# Mutating an antibody Fv against an Acinetobacter oxidoreductase

The target is an SDR family NAD(P)-dependent oxidoreductase from Acinetobacter baumannii, possibly a single domain of it.

Target sequence: MKKITKQNILITGASSGVGKMLVKELKSVFNIVTISRRVENIIKDNPEVMAYSCDVSNKVELLETLDLINRKVGHCSYIINCAGVLDAGLSSFTNI

Starting VH and VL, each numbered sequentially: VH: EVKLVESGGGLVQPGGSLSLSCAASGFTFSDYAMTWVRQPPGKALEWLALIYSKSRGETTEYSASVKGRFTISRDNSQSILYLQMNALRAEDSATYYCTRDRYSPPFLDYWGQGTTLTVSS VL: DIQMTQSPASLSVSVGETVTITCRATKNVNFDVAWYQQKQGRSPQLLVYAADLLKDGVPSRFSGSGSGTQFSLRINSLQSEDFGNYYCQHHYMGPFTFGGGTKLEIK

Predicted complex (target, then binder):
């Protein structure tokens, strides 16, 4: 059986709702990177998750956060946007 | 080039009031949180107050040492940060720094030169 | 409120030595810790952000490490310009408190 190497997945809006459920369901399969305005409950419930505080509706925050993720974690193979806001910065990150 | 310039420091008697301002340039001021930090002579840095960006509703946070006496505010059209200080005490004597608070990573990446407040009879 | 306990309060060391300054947070602050250097008569300057990332232009002899509640700043091969005061700060949840500082003096 081929050994499974976890890929990085970025989930926005991870502090509540669908995003929170996805973190819980996917953390055994993926290295989870999250973006949400609040991170304390994510970290408490999922200490292995790389959680980043960011308001995705603020373009400066988003671009700085994506740069920080790239520097600390590197490439993310998948992105799930649960924040409810589509931003050009997220589109640029997914294309790189 | 990011630039922060504080002004308004001086000598005030106990119980007095003073307003500090910080002129900001070189960045889109309304996109950033801004923070006041003070340092009494020969002592450690003390975080005082933060005002969030326009997109985060310009909400405020205060240290317990100044809450109720100090008010942080901003004028985004003029790119000015303010600190209104009331009921001043001798222990408020310090150099006051204006700082830009970066969201991500969340750190104080630019500092002004400071303005000095002395509270003395 | 989250408190940062910084140690040591002071160090007397020689040029060329390696030093380590530590900070302990009273609660998990993730990686949201920064380190600042303040030289006499000057404003503080950012050295390290996000626990272990160097600000552009900071010499590589500086390094940060840690996560959660334990953090360190290491200075390898200390230079004469490195003497001054060092502060940690968390930026996890307000109030965003500083450590008490470490004075680094020439021996």
């Amino acid at each position: 059986m081929k050994k499974i190497t976890k890929q990085n997945i970025l989930i926005t809006g991870a502090s509540s709702g669908v995003g929170k459920m996805l973190v819980k369901e996917l953390k055994s399969v993926f290295n989870i990177v999250t973006i949400s305005r609040r991170v304390e409950n994510i970290i408490k419930d999922n200490p292995e998750v790389m959680a980043y505080s960011c308001d995705v509706s603020n373009k400066v925050e988003l671009l700085e956060t994506l740069d920080l993720i790239n520097r600390k974690v590197g490439h993310c193979s998948y992105i799930i946007n649960c924040a409810g806001v589509l931003d050009a910065g997220l589109s640029s990150f997914t294309n790189i | 080039e990011v630039k922060l310039v504080e002004s308004g420091g001086g000598l005030v008697q106990p119980g007095g009031s003073l307003s500090l301002s910080c002129a900001a340039s070189g960045f889109t001021f309304s996109d950033y949180a801004m923070t006041w930090v003070r340092q009494p002579p020969g002592k450690a840095l003390e975080w005082l107050a933060l005002i969030y960006s326009k997109s985060r509703g310009e909400t405020t946070e205060y240290s317990a040492s100044v809450k109720g006496r100090f008010t942080i505010s901003r004028d985004n059209s003029q790119s000015i940060l303010y600190l209104q200080m009331n009921a001043l005490r001798a222990e408020d004597s310090a150099t006051y720094y204006c700082t830009r608070d970066r969201y991500s990573p969340p750190f104080l990446d630019y500092w002004g030169q400071g303005t000095t407040l002395t509270v003395s009879s | 409120d989250i408190q940062m306990t910084q140690s040591p309060a002071s160090l007397s060391v020689s040029v060329g030595e390696t030093v380590t300054i530590t900070c302990r947070a009273t609660k998990n602050v993730n990686f949201d810790v920064a380190w600042y250097q303040q030289k006499q008569g000057r404003s503080p300057q950012l050295l390290v952000y996000a626990a272990d990332l160097l600000k552009d232009g900071v010499p590589s002899r500086f390094s940060g490490s840690g996560s959660g509640t334990q953090f360190s700043l290491r200075i390898n091969s200390l230079q004469s310009e490195d003497f001054g005061n060092y502060y940690c700060q968390h930026h996890y949840m307000g109030p965003f408190t500083f450590g008490g500082g470490t004075k680094l003096e020439i021996k």

Every structure and every effect on binding here is a computed prediction, not a measurement.

## Variant 1

Q: VH Pro105 rests on target Leu68, and VL Met93 grazes target Glu40. Is mutating both to Leu a downgrade from the starting design?

A: No, a predicted upgrade, and both mutations are kept. VH Leu105 reaches target Glu64 as well as Leu68, and VL Leu93 settles against target Glu40. Better packing may outweigh VH Ser104's lost hydrogen bond to target Thr65, though neither leucine can be credited alone.

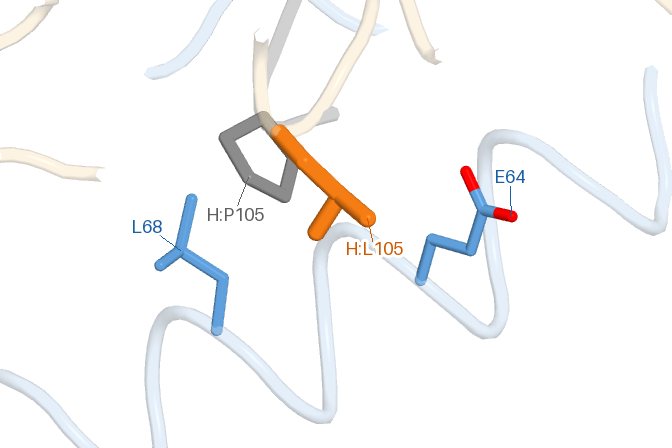
VH Pro105 to Leu beside target Glu64 and Leu68, with the old side chain gray, the new one orange and target residues blue. These views use one predicted model apiece and draw its polar contacts as dashes; the text goes by what most predictions agree on, which may be fewer bonds.

## Variant 2

Q: VH Ser104 touches target Glu61 and hydrogen-bonds to Glu64, while VL Phe31 lies against target Tyr52 and Lys72. After VH Ser104 to Ile and VL Phe31 to Met, does binding go down?

A: Yes, predicted binding falls sharply. The antibody cannot be placed reliably, so the new contacts are unknown. Losing a small polar side chain, an aromatic ring or both could be responsible.

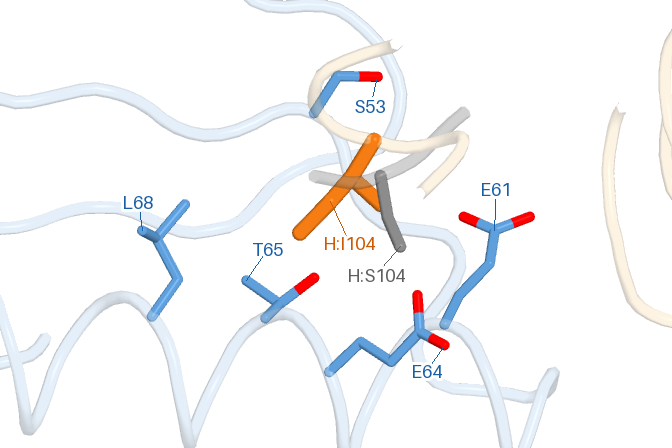
VH Ser104 to Ile with target Ser53, Glu61, Glu64, Thr65 and Leu68.

## Variant 3

Q: VH Ser104 contacts target Glu61 and Glu64, and VH Leu105 contacts target Glu64 and Leu68. Do VH Ser104 to Gln and Leu105 to Ile weaken the interaction?

A: Yes, the modelled interaction weakens. VH Gln104 only brushes target Ser53 and Glu61, while VH Ile105 meets target Tyr52 and Leu68. The lost serine hydrogen bond may matter, as may isoleucine's branching near the backbone.

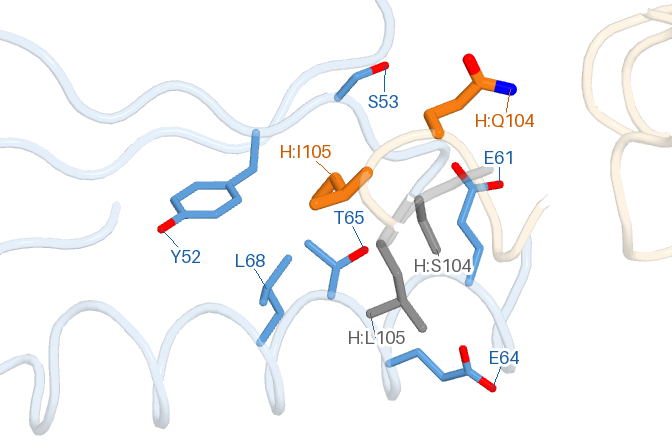
VH Ser104 to Gln and Leu105 to Ile among target residues including Tyr52, Glu61, Glu64 and Leu68.

## Variant 4

Q: VH Ser55 hydrogen-bonds to target Asp55 and Asn58, and VH Arg56 forms a salt bridge with target Glu61. Do VH Ser55 to His and Arg56 to Lys make a weaker binder?

A: No, predicted binding is about unchanged, and the pair is not kept. Histidine preserves the hydrogen bonds and lysine the salt bridge, which probably explains the tie.

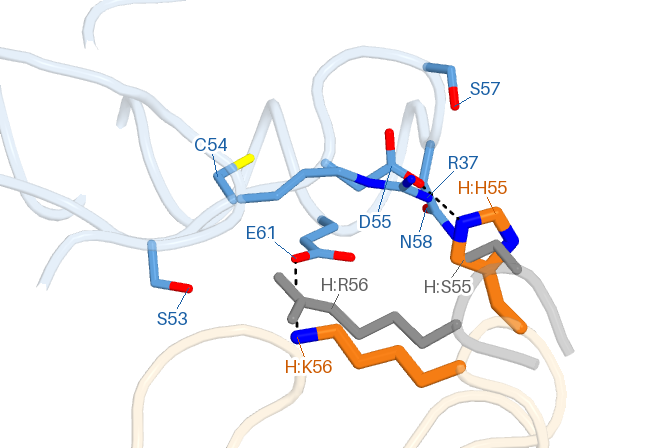
VH Ser55 to His and Arg56 to Lys among target residues including Arg37, Asp55, Asn58 and Glu61.

## Variant 5

Q: VH Arg56 pairs with target Glu61, and VL Tyr92 leans on target Ile43. Do VH Arg56 to Met and VL Tyr92 to Arg give better affinity than the best design so far?

A: Yes, far better predicted affinity, and both are carried forward. VH Met56 gives up the salt bridge to lie against target Arg37 and Asp55. VL Arg92 keeps the Ile43 contact and hydrogen-bonds to the target backbone at Pro47 and Val49. A neutral side chain may suit positively charged Arg37, and arginine is a good donor to backbone carbonyls, but the two contributions cannot be separated.

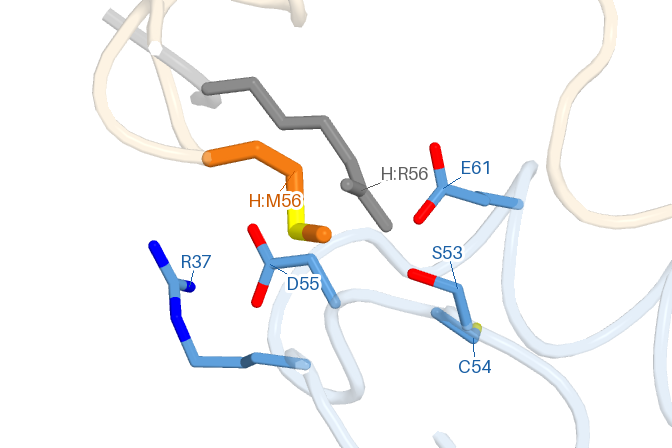
VH Arg56 to Met with target Arg37, Ser53, Cys54, Asp55 and Glu61.

## Variant 6

Q: VH Tyr52 grazes target Arg38, and VL Asp52 forms a salt bridge with target Lys72. Should VH Tyr52 to His with VL Asp52 to Gly count as a downgrade?

A: Yes, a large predicted downgrade, with no dependable model of the complex. Glycine cannot make the salt bridge and may loosen its loop, though the histidine could also contribute.

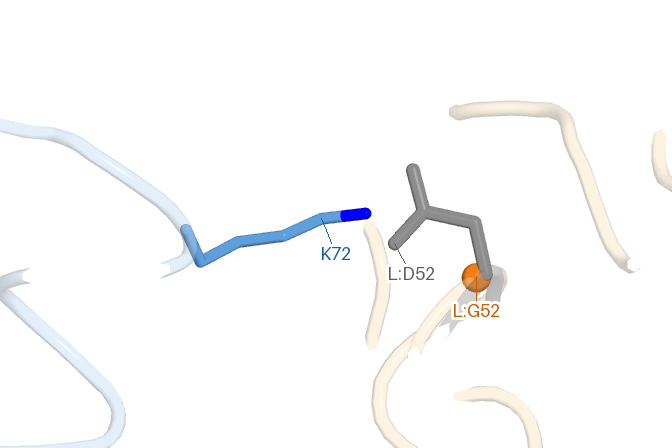
VL Asp52 to Gly beside target Lys72.

## Variant 7

Q: VH Asp101 has no lasting contact with the target. After VH Asp101 to Asn, does binding go down?

A: No, predicted binding goes up instead, and the mutation is kept. VH Asn101 also stays off the target, but its neighbours shift. VH Ser104 takes over from VH Tyr103 in hydrogen-bonding to target Glu61, and target Glu64 gains contact with that tyrosine while losing its salt bridge to VH Arg102. The benefit seems indirect, perhaps through loop shape or less negative charge facing an acidic helix.

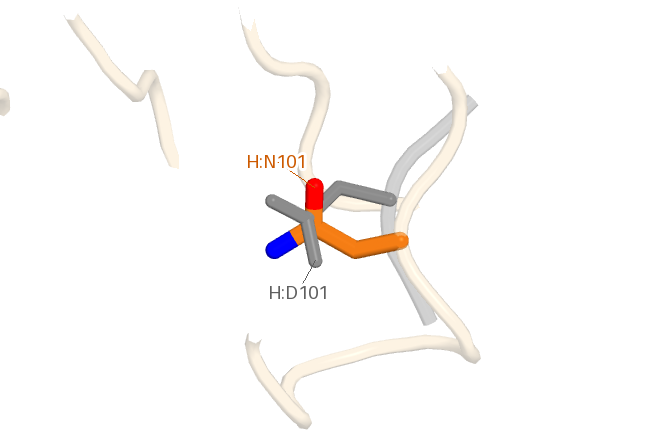
VH Asp101 to Asn, with no target residue close enough to draw.

## Variant 8

Q: VL Asn30 hydrogen-bonds to the backbone of target Glu48. Does VL Asn30 to Phe weaken the interaction?

A: No, the computed interaction is essentially unaffected, and asparagine stays. The ring spreads over target Glu48, Val49 and Met50, apparently making up in packing what is lost in hydrogen bonding.

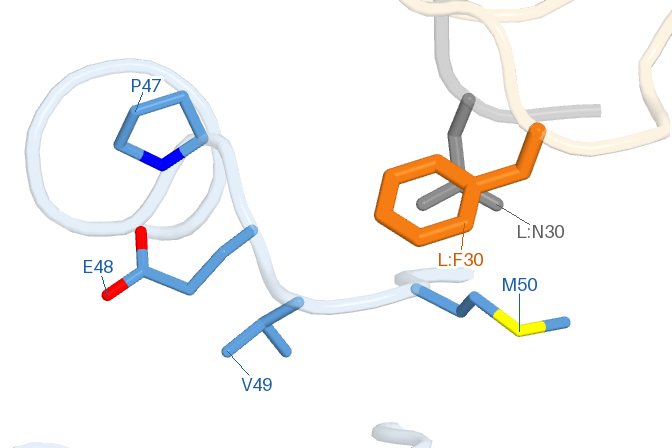
VL Asn30 to Phe with target Pro47, Glu48, Val49 and Met50.

## Variant 9

Q: Neither VH Glu58 nor VL His91 touches the target consistently. Do VH Glu58 to Tyr and VL His91 to Thr make a weaker binder?

A: Yes, it is predicted to be weaker. Neither new residue engages the target, but target Asp55 loses its hydrogen bond to VH Ser55 and its packing with VH Met56. Altered loop support is a possible cause.

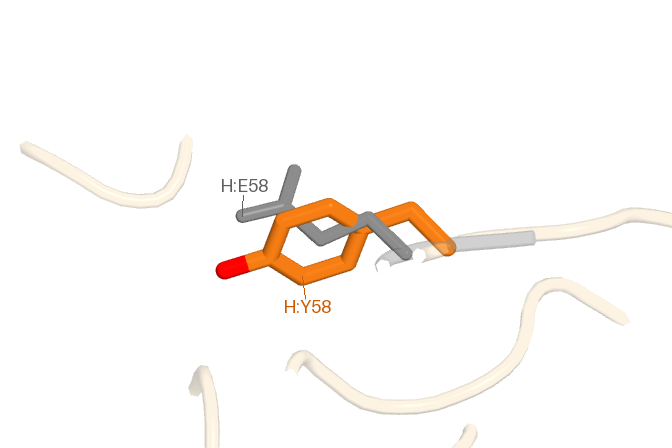
VH Glu58 to Tyr, with no target residue near enough to show.

## Variant 10

Q: VH Arg102 now only skims target Glu64. Does VH Arg102 to Ala give better affinity?

A: No, predicted affinity is about equal, and arginine stays. Alanine makes no persistent contact, suggesting that the long charged side chain adds little here.

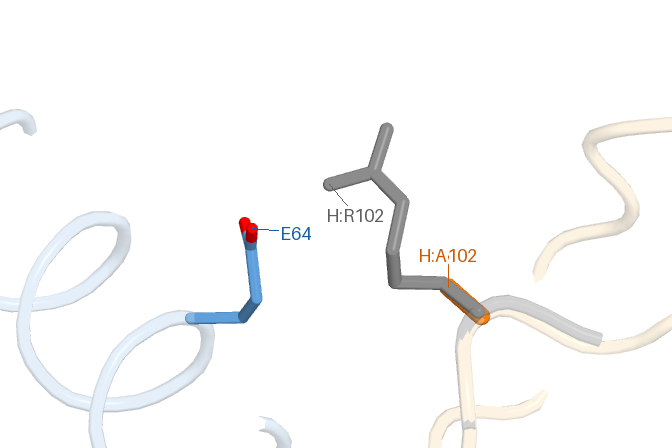
VH Arg102 to Ala beside target Glu64.

## Variant 11

Q: VH Arg102 brushes target Glu64, and VL Asn30 bonds to the backbone of target Glu48. Is combining VH Arg102 to Ala with VL Asn30 to Phe a downgrade?

A: No, the prediction is a lateral move, and neither is adopted. The alanine stays clear of the target, while the ring again covers target Glu48 through Met50. Two neutral mutations remain neutral together.

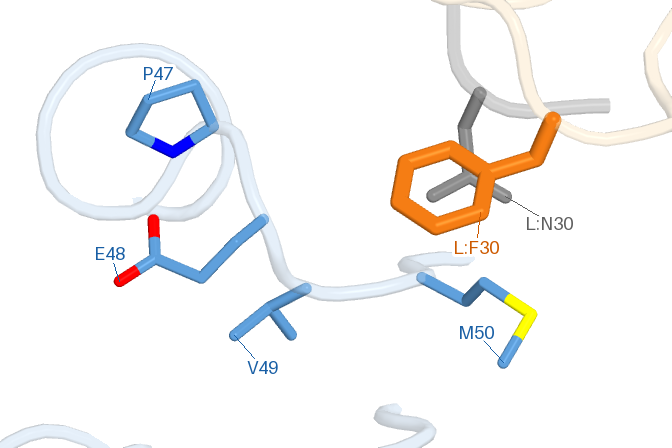
VL Asn30 to Phe beside target Pro47 through Met50.

## Variant 12

Q: VH Ser104 touches target Ser53 and hydrogen-bonds to Glu61, while VL Arg92 holds target Ile43 and the backbone of Pro47 and Val49. After VH Ser104 to Glu and VL Arg92 to Thr, does binding go down?

A: Yes, predicted binding drops. VH Glu104 still touches target Ser53 but brings a negative charge close to Glu61. VL Thr92 retains target Ile43 without the backbone bonds. Both the repulsion and the shorter reach plausibly hurt.

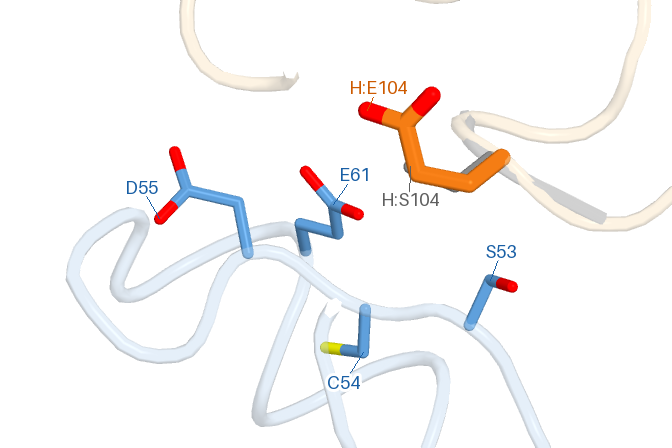
VH Ser104 to Glu with target Ser53, Cys54, Asp55 and Glu61.

## Variant 13

Q: In the best design so far, VH Leu105 sits against target Tyr52. Does VH Leu105 to Val weaken the interaction?

A: Yes, the modelled interaction weakens, even though VH Arg102 gains salt bridges to target Glu64 and Asp67. Valine contacts target Leu68 instead of Tyr52. Leucine's length and shape probably fit better: isoleucine, which branches early like valine, reaches Tyr52 yet also belongs to a poorer variant.

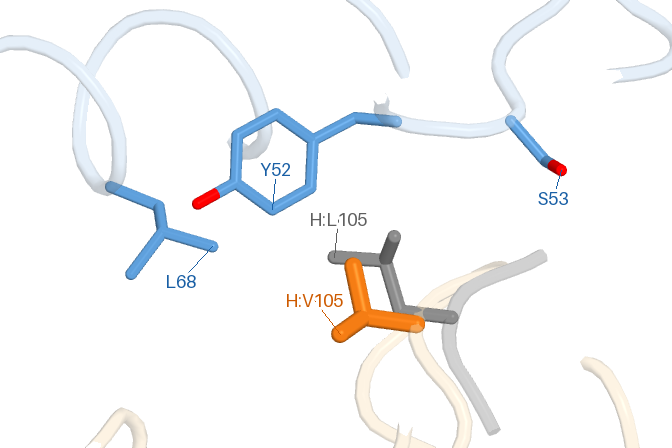
VH Leu105 to Val with target Tyr52, Ser53 and Leu68.

## Variant 14

Q: VH Glu58 lacks a regular target partner, and VL Asn30 bonds to the backbone of target Glu48. Do VH Glu58 to Tyr and VL Asn30 to Phe make a weaker binder?

A: No, expected binding is about the same, and neither is kept. The tyrosine finds no partner, and the phenylalanine covers target Glu48 through Met50. Tolerance of VH Tyr58 here points to VL His91 to Thr as the likelier problem in variant 9.

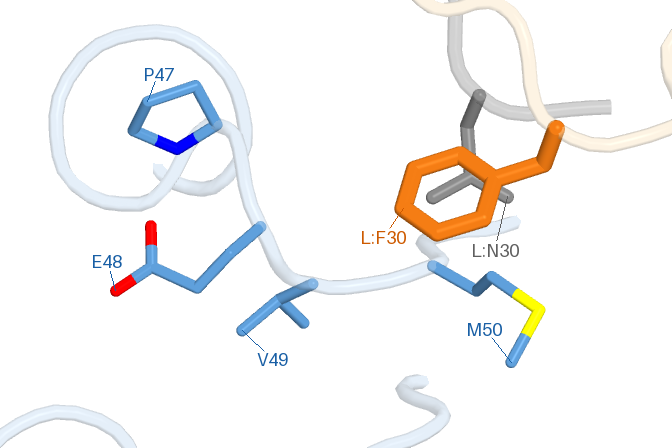
VL Asn30 to Phe near target Pro47 through Met50.

## Variant 15

Q: VH Ser55 makes a backbone hydrogen bond to target Arg37 and also bonds to target Asp55. Does VH Ser55 to Gly improve affinity?

A: No, computed affinity is about equal, and serine stays. Glycine keeps the backbone bond, so the bond to target Asp55 appears dispensable.

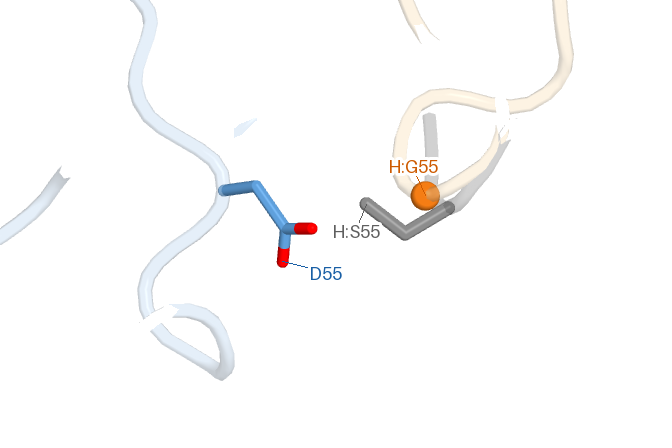
VH Ser55 to Gly beside target Asp55.

## Variant 16

Q: VH Asp31 lightly touches target Asn58 and Glu61. Is VH Asp31 to Asn a downgrade?

A: No, it is predicted to be a lateral move and is not adopted. Asparagine makes the same glancing contacts, probably too peripheral for the charge to matter.

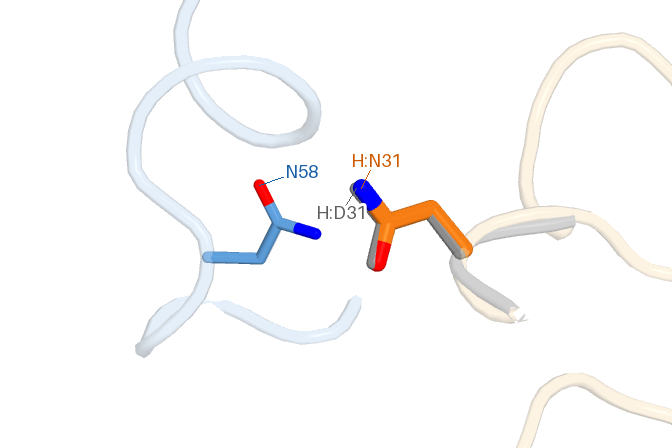
VH Asp31 to Asn beside target Asn58.

## What the target wants

The overall best is variant 7, predicted to bind far better than the start. It carries VH Arg56 to Met, Asp101 to Asn and Pro105 to Leu, with VL Tyr92 to Arg and Met93 to Leu.

Final sequences: VH: EVKLVESGGGLVQPGGSLSLSCAASGFTFSDYAMTWVRQPPGKALEWLALIYSKSMGETTEYSASVKGRFTISRDNSQSILYLQMNALRAEDSATYYCTRNRYSLPFLDYWGQGTTLTVSS VL: DIQMTQSPASLSVSVGETVTITCRATKNVNFDVAWYQQKQGRSPQLLVYAADLLKDGVPSRFSGSGSGTQFSLRINSLQSEDFGNYYCQHHRLGPFTFGGGTKLEIK

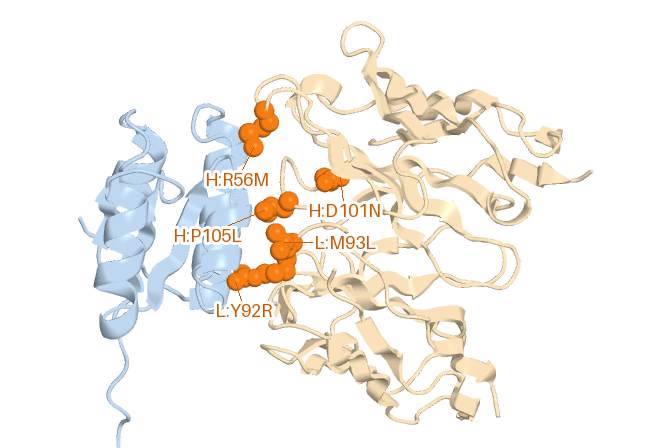
The final complex, with the target pale blue, the binder pale orange and side chains that differ from the start as orange spheres.

In VH, the predictions favor leucine at 105 against target Tyr52, neutral asparagine at 101, and probably a small hydrogen-bonding residue at 104 beside target Glu61. VH Tyr103 and Phe107 add packing along the target helix from Glu61 to Leu68. They also favor, as a pair, uncharged VH Met56 against target Arg37 and the long donor VL Arg92 reaching the target backbone at Pro47 and Val49. VL Leu93 rests on target Glu40 and Lys44, while aromatic VL Phe31 and acidic VL Asp52 hold target Lys72.

The predictions disfavor valine at VH 105. With less certainty, because these mutations come paired with others, they also disfavor larger or acidic residues at VH 104, threonine at VL 91 or 92, and removing the ring or negative charge beside target Lys72.